Side-chain recognition between a minibinder and a Cellulomonas CdiA protein

The surface covered by the binder consists mostly of proline-rich loops, together with a short helical stretch bearing a tyrosine and a leucine. It belongs to a CdiA C-terminal tRNase domain-containing protein from Cellulomonas, and the sequence shown may be a single domain. The minibinder has 66 residues, arranged as two helices joined by a loop.

Target: MSELTHEIATPSAPEPEPVPTPATPALTPAPLSHLPVGGEFLGPDDALPASPTPGTPAYLLAFDPAVGKFRQSEYETARRIIDERQVRLRRAEPGARHDWVDQHGTTYDAVGNFPAKFFDKQWDKLKEQIVLHLKKAQVVPVDVAQFTEEQRVLVREFVRGLANVQVVIVGDK

Starting binder: MPSRRELRNLRRAHRRYTREYRKYLRAKKRFTGGNPSKRIRRAFARAWRKYGKEYQKYQRAARRAQ

Folding the sequences together gives this model.
């Protein structure tokens, strides 16, 4: 695996709102304008259980339809982004290079949230991936929740040195 | 202004996107629950990917009709 836990093939699947019936347009069909195609927006005021039920909006924040798998670490990172940045996230639409979009259209592609025991082996790749993810999304959260305090210091110093407000640390309690 | 051909292509893409959306909703309903089978999970994943693919085709058709 050449990429870290949150770097998966671009999520491509929409999750539309439950809209009963799209009408046939008369001249130029409009897209489903204010309806999210990738999923429902979920915010700090929504129920985000630790183990979401399949098919629910929370579960679909981290369900990858390319492989048919729910990624628990991606879900945990999405919860941290929602809570710590006070945003509403949805899963990105098909073909997107990023994982999530917030209510303002800001795009997110996270890295990190892997066990501390892999940090030393993965550290050089993690640094490279932080920089590369800025080409895929407007915000790159680095999830340090599973890292030791010493490892978090390294991440904080690296992110500070980048001097890029688009790179943010989450899970740093 | 869009041509007649561009409008036909856009309407066709919109119909296909709408049809796949309905299939996706049915697959999602079967997938929703405590422990969906591997077959049901795979079917939902395929329906979501197909719906997403048709949405991309619709977006391209809409851009061309601009």
């Amino acid at each position: 695996m050449s990429e870290l836990t949150h770097e998966i093939a671009t999520p491509s699947a929409p999750e539309p709102e439950p809209v009963p019936t799209p009408a046939t347009p008369a001249l130029t069909p409009a897209p489903l304008s204010h309806l999210p195609v990738g999923g429902e927006f979920l915010g700090p005021d929504d129920a985000l259980p630790a183990s979401p039920t399949p098919g629910t909006p929370a579960y679909l924040l981290a369900f990858d339809p390319a492989v048919g798998k729910f990624r628990q670490s991606e879900y945990e990172t999405a919860r941290r982004i929602i809570d710590e940045r006070q945003v509403r996230l949805r899963r990105a639409e098909p073909g997107a290079r990023h994982d999530w979009v917030d209510q303002h259209g800001t795009t997110y592609d996270a890295v990190g949230n892997f066990p501390a025991k892999f940090f030393d082996k993965q550290w050089d790749k993690l640094k490279e991936q932080i920089v590369l993810h800025l080409k895929k999304a407007q915000v790159v959260p680095v999830d340090v929740a599973q890292f030791t305090e010493e490892q978090r210091v390294l991440v904080r110093e690296f992110v500070r040195g980048l001097a890029n407000v688009q790179v943010v640390i989450v899970g740093d309690k | 202004m869009p041509s007649r051909r561009e409008l036909r292509n856009l309407r066709r893409a919109h119909r296909r996107y709408t049809r796949e959306y309905r299939k996706y909703l049915r697959a999602k309903k079967r997938f929703t629950g405590g422990n969906p089978s591997k077959r049901i999970r795979r079917a939902f994943a395929r329906a979501w990917r197909k719906y997403g693919k048709e949405y991309q085709k619709y977006q391209r058709a809409a851009r061309r009709a601009q």

Binding has not been measured, and all structures and outcomes here are computed predictions. Each step mutates the best binder so far, called the incumbent, and is judged against it.

Step 1. For the Phe31Val variant, we would expect binding far weaker than the starting design's. In helix 1, the binder's Phe31 lies against target Pro54, Gly55, Tyr59 and Phe63, whereas the valine variant cannot be placed reliably. A short, branched side chain probably fits this patch less well than the phenyl ring. Phe31 stays.

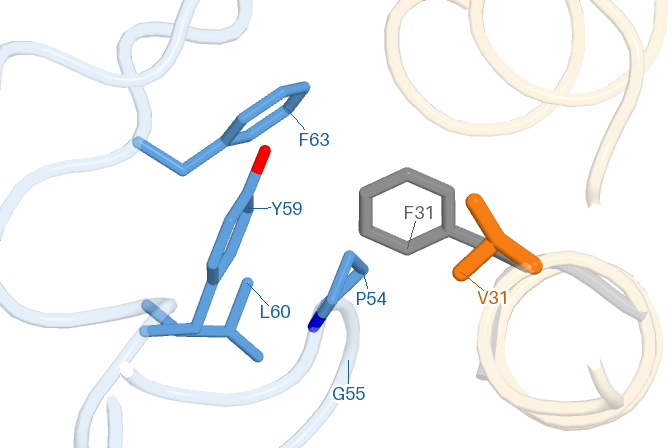
Phe31Val laid onto the earlier pose, with the old side chain gray, the new one orange, and target Pro54, Gly55, Tyr59, Leu60 and Phe63 blue. Dashes in these pictures mark polar contacts in a single prediction; a bond that most other predictions lack is treated as absent in the text.

Step 2. His14Trp with Tyr24Asp is likely detrimental to binding. In helix 1, His14 has no lasting partner, while Tyr24 rests on target Glu15. The variant's pose is uncertain. Aspartate might repel that glutamate, but the two effects cannot be separated, and neither mutation is kept.

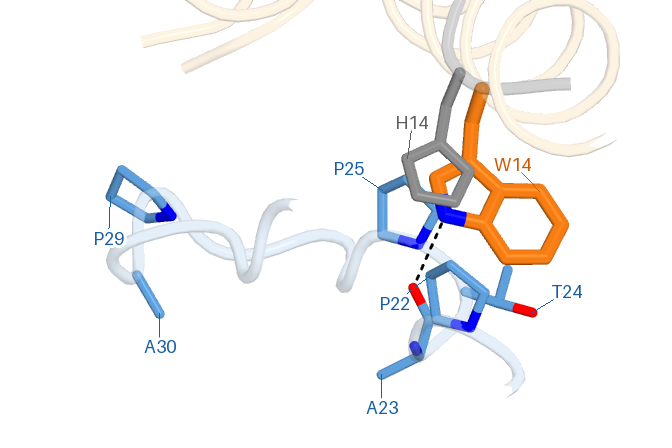
His14Trp, with target Pro22, Ala23, Thr24, Pro25, Pro29 and Ala30.

Step 3. Through His14Thr alone, the binder's predicted affinity falls. No dependable pose emerges, yet histidine has no steady contact to lose, so the contacts do not explain the decline. The starting design remains the incumbent.

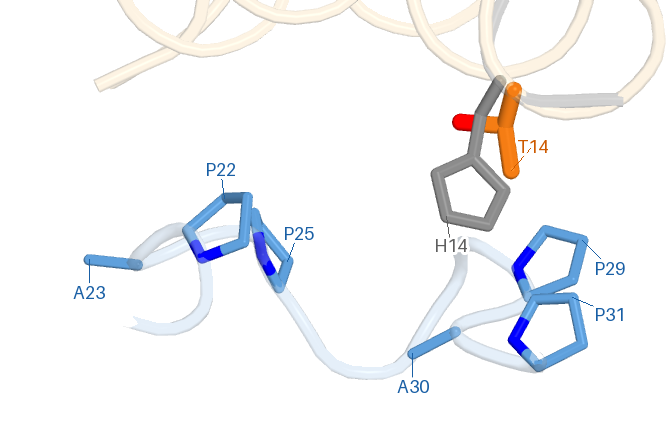
His14Thr, with target Pro22, Ala23, Pro25, Pro29, Ala30 and Pro31.

Step 4. After Arg41Ile, the binder should show a large gain in affinity. In helix 2, arginine touches target Phe63 and Gly68 and hydrogen-bonds to the Gly68 backbone; isoleucine keeps only Phe63. The binder shifts, bringing its Tyr24 and Tyr51 onto target Pro94 and its Pro36 onto Gly55. Its Lys28 loses a salt bridge to Glu15, and its Phe31 leaves Pro54 and Phe63. A compact hydrocarbon beside an aromatic ring may allow better overall seating. This variant becomes the incumbent.

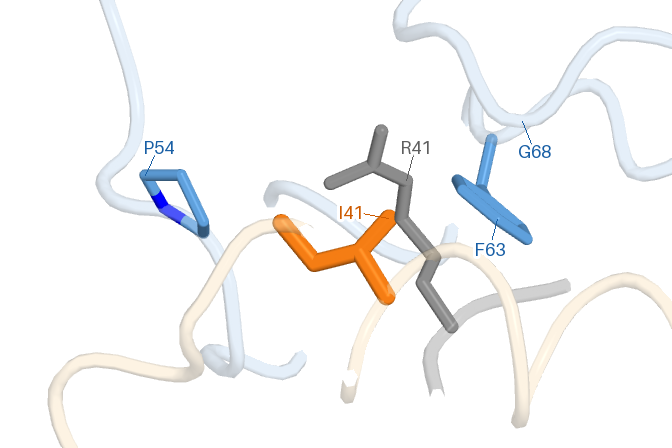
Arg41Ile, with target Pro54, Phe63 and Gly68.

Step 5. In the Phe44Trp variant, the modelled hold on the target is much weaker. Phe44, in helix 2, nestles against target Leu60 and Phe63, and tryptophan leaves the complex poorly defined. The larger indole presumably overfills a close hydrophobic fit. Phe44 is retained.

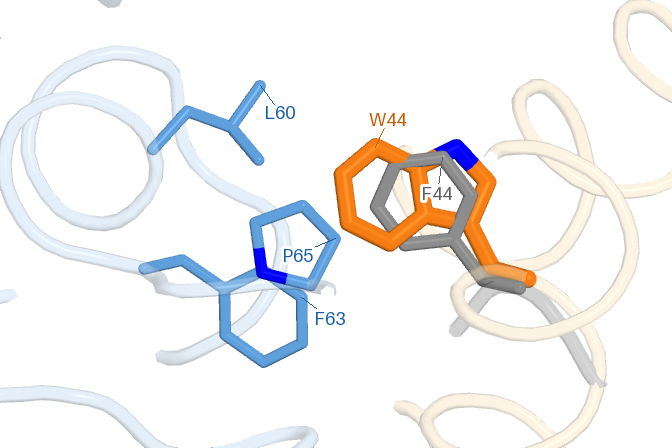
Phe44Trp, with target Leu60, Phe63 and Pro65.

Step 6. Introducing Tyr58Phe is predicted to leave binding intact. This helix 2 tyrosine only grazes target Thr28, and phenylalanine finds no regular partner in the shifted pose. The hydroxyl seems to add little here, and the incumbent stands.

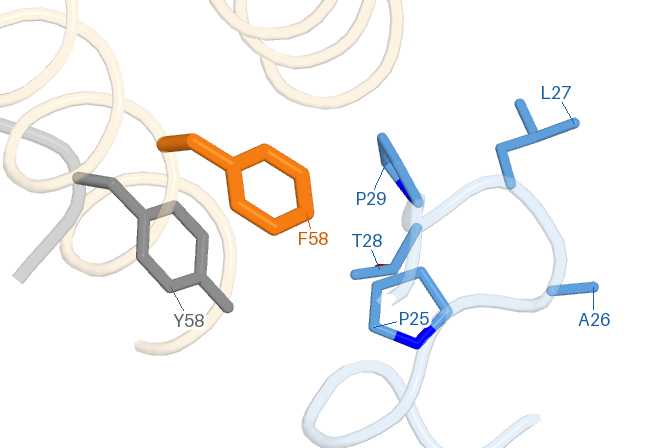
Tyr58Phe, with target Pro25 through Pro29.

Step 7. For Phe31Ser, we would expect binding far weaker than the incumbent's. The binder's Phe31 now covers target Gly55 and Tyr59, and serine yields no trustworthy placement. As with valine, the likely cause is the lost nonpolar surface of the ring. The mutation is dropped.

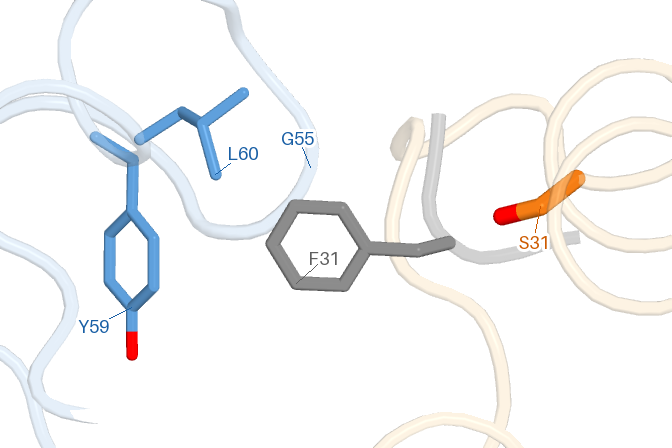
Phe31Ser laid onto the earlier pose, with target Gly55, Tyr59 and Leu60.

Step 8. Tyr17Phe is likely very detrimental to binding. Tyr17, in helix 1, brushes target Ala30 and Pro31, while phenylalanine makes no sustained contact. As the binder moves, its Tyr24 leaves target Pro94, its Phe31 replaces its Trp48 on Leu60, and its Arg49 reaches Ala66. The faint local contacts hardly explain so large a loss, which may reflect the rearrangement. The incumbent is unchanged.

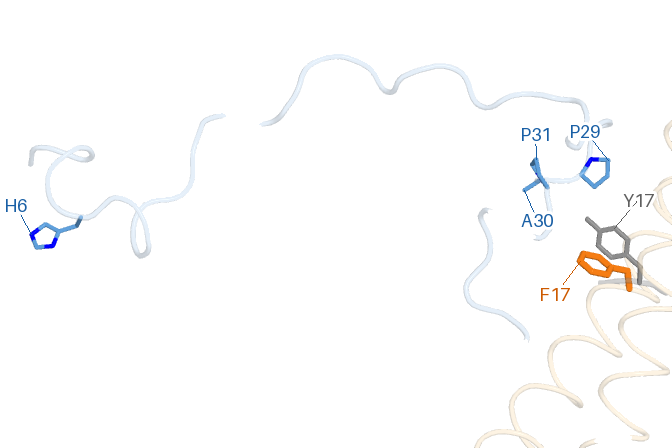
Tyr17Phe, with target His6, Pro29, Ala30 and Pro31.

Step 9. With His14Met, the computed affinity holds steady. The incumbent's His14 leans on target Pro29, a contact that methionine does not keep. The pose shifts, and the binder's Phe31 again takes over target Leu60 from Trp48. The histidine contact appears dispensable, but the mutation offers no advantage and is not kept.

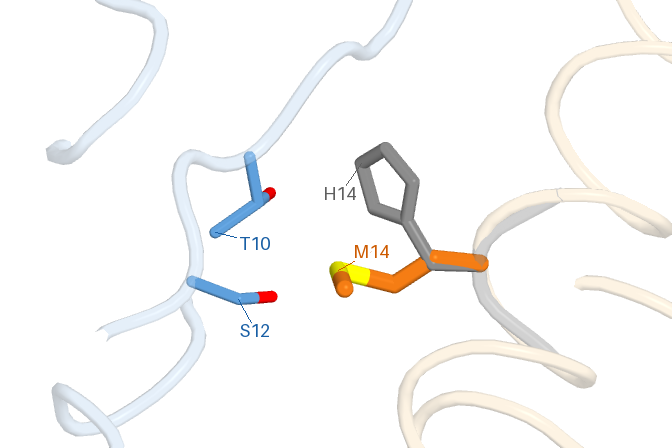
His14Met, with the old binder laid onto the new pose beside target Thr10 and Ser12.

Step 10. After Phe31Tyr, the binder should show a large loss in affinity. Tyrosine preserves the contacts with target Gly55 and Tyr59, adds Pro54 and Leu60, and hydrogen-bonds to the backbone of Gly55 and Thr56. The binder shifts and gains further hydrogen bonds, but its Phe44 leaves target Phe63, its Trp48 leaves Leu60, and its Tyr24 leaves Pro94. Accommodating the hydroxyl plausibly costs more in packing than the bonds repay. Phe31 stays.

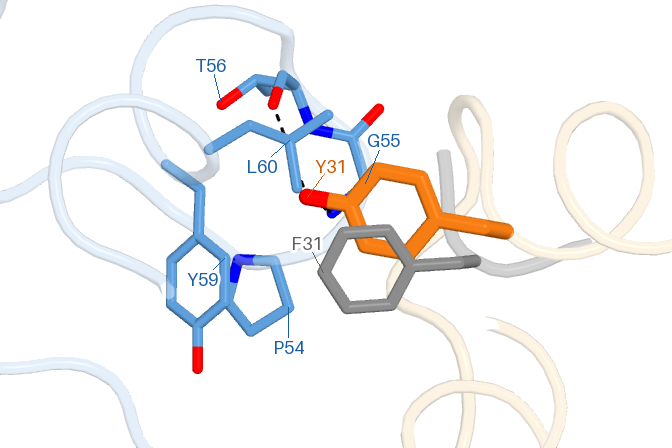
Phe31Tyr, with target Pro54, Gly55, Thr56, Tyr59 and Leu60.

Step 11. In the Gln59Glu variant, the predicted hold on the target is stronger. Neither side chain at this helix 2 position steadily touches the target, so the effect appears indirect. In the adjusted pose, the binder's Tyr55 meets target Leu32, and its Phe31 gains Leu60 as its Trp48 loses it. Glutamate might stabilize a helix crowded with positive charges. The new incumbent carries Arg41Ile and Gln59Glu.

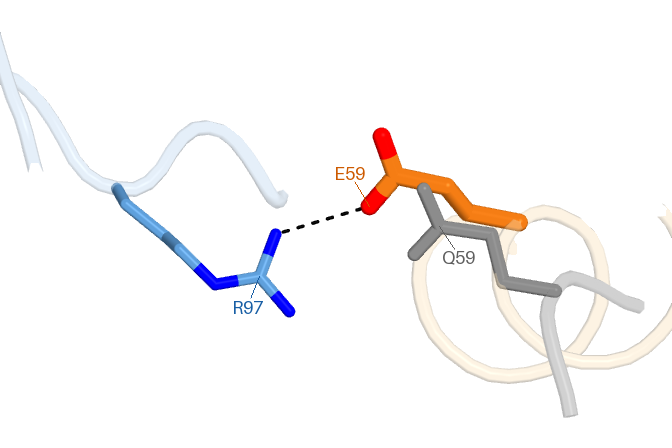
Gln59Glu, with target Arg97.

Step 12. Introducing Arg63Thr is expected to leave binding intact. Near the end of helix 2, neither residue engages the target consistently. A shift brings the binder's His14 onto target Pro29 and takes its Tyr55 off Leu32, perhaps an even trade. The mutation is set aside.

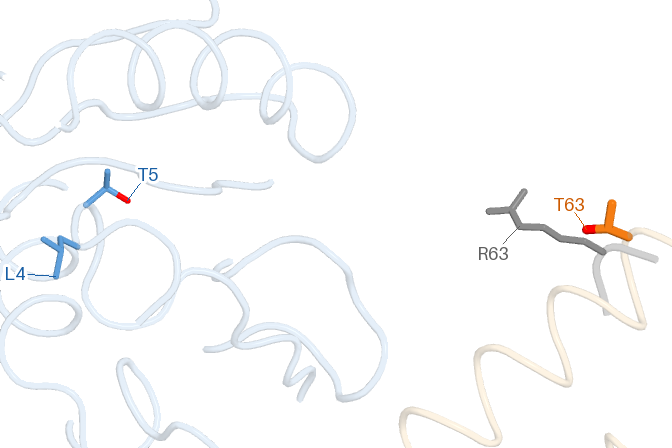
Arg63Thr, with target Leu4 and Thr5.

Step 13. For Tyr58Ile, we would expect binding on par with the incumbent's. The binder's Tyr58 now lies on target Pro29, and isoleucine gives up that contact as the pose moves. Together with step 6, this suggests a tolerant position. Tyr58 remains.

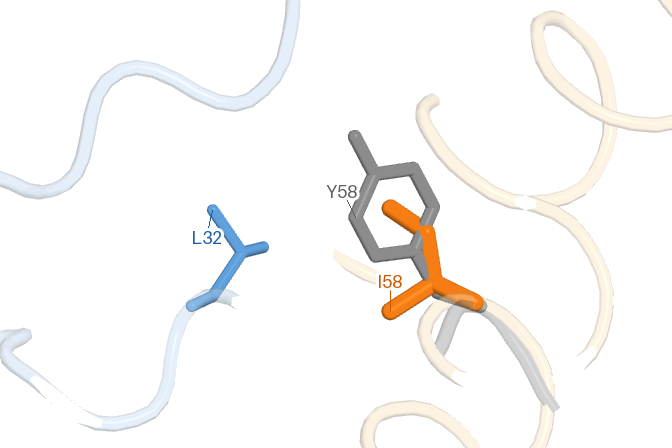
Tyr58Ile, with the old binder laid onto the new pose beside target Leu32.

Step 14. Tyr24Val is likely neutral for binding. Tyrosine sits against target Pro94, whereas valine meets Val37. The repositioned binder gains contacts with target Thr28, Pro29 and Ala30 through its Leu10 and His14, while its Tyr55 loses Leu32. These exchanges apparently balance, and the incumbent stands.

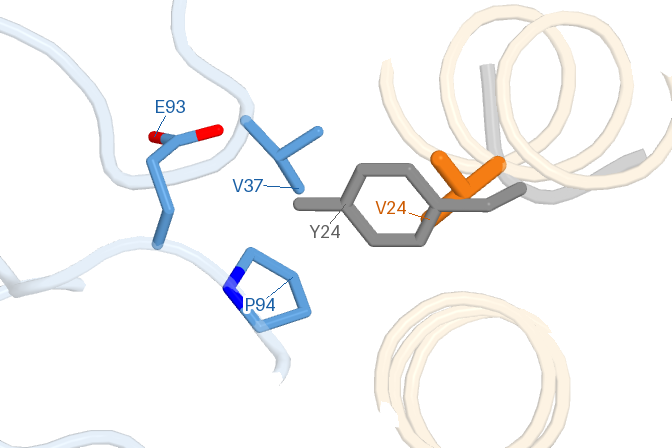
Tyr24Val, with target Val37, Glu93 and Pro94.

Step 15. When Phe31Tyr is made in the incumbent bearing Glu59, predicted affinity falls sharply. Tyrosine retains target Gly55, Tyr59 and Leu60, adds Pro54, and again bonds to the Gly55 and Thr56 backbone. The binder's Phe44 once more leaves target Phe63, and its Tyr24 and Tyr51 both leave Pro94. The repeat supports the inference that these extra hydrogen bonds cannot replace the packing they displace. The mutation is discarded.

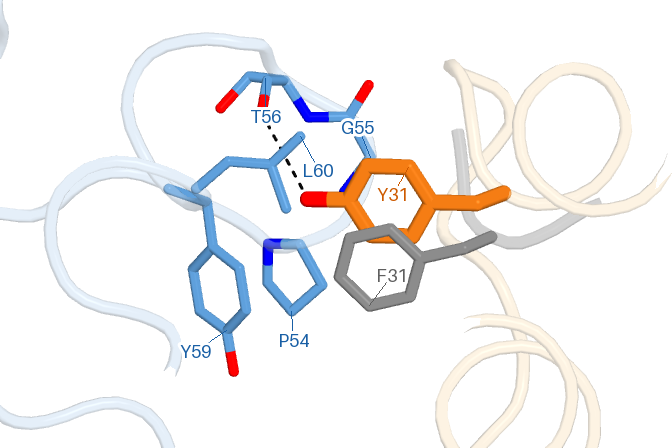
Phe31Tyr, with target Pro54, Gly55, Thr56, Tyr59 and Leu60.

Step 16. After Tyr17Ala and Tyr21Lys together, the binder should show a gain in affinity. In helix 1, Tyr17 rests on target Leu32, which alanine only skims. Tyr21 scarcely reaches target Pro36, whereas lysine hydrogen-bonds to the Ser33 backbone. The binder's Arg11 and His14 settle onto target Pro29, and His14 bonds to the Ala30 backbone. Removing two bulky rings may let the helix lie better along this loop, although neither mutation can be credited alone. Both are kept.

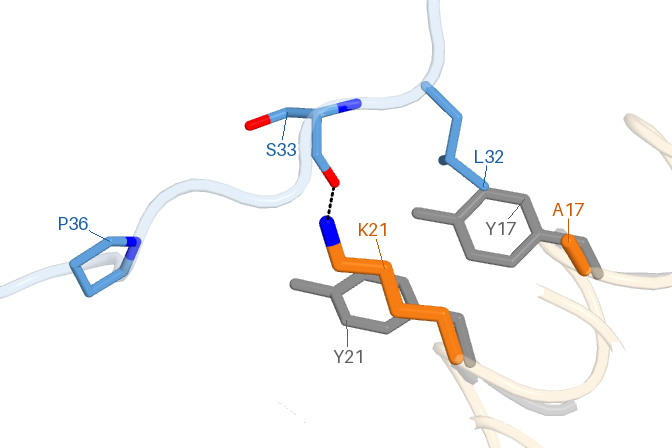
Tyr17Ala and Tyr21Lys, with target Leu32, Ser33 and Pro36.

The best design of the series combines Tyr17Ala, Tyr21Lys, Arg41Ile and Gln59Glu. It is predicted to bind far better than the start, and its interface is modelled with confidence.

Final binder: MPSRRELRNLRRAHRRATREKRKYLRAKKRFTGGNPSKRIIRAFARAWRKYGKEYQKYERAARRAQ

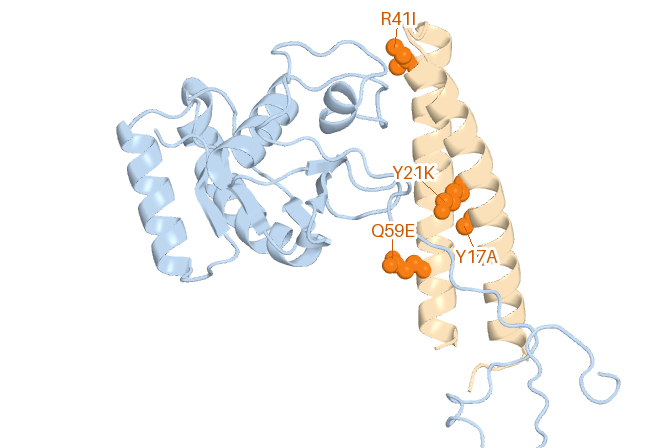
The final complex, with the target pale blue, the binder pale orange, and side chains that differ from the start as orange spheres.

The predictions favor a closely fitted nonpolar core. The binder's Phe31 covers target Gly55, Tyr59 and Leu60, its Phe44 covers Leu60 and Phe63, and isoleucine is preferred to arginine at position 41, beside target Phe63. Valine, serine and tyrosine at 31 and tryptophan at 44 are best avoided. The binder's Trp48 spans target Phe63, Pro65, Arg91 and Pro94, although no step tests its importance.

Around this core, the predictions favor alanine at binder position 17 paired with lysine at 21, along with glutamate at 59. Phenylalanine at 17 and threonine at 14 fare poorly where tried, while positions 24, 58 and 63 tolerate the single mutations examined. Added hydrogen bonds appear worthwhile only when the core stays seated.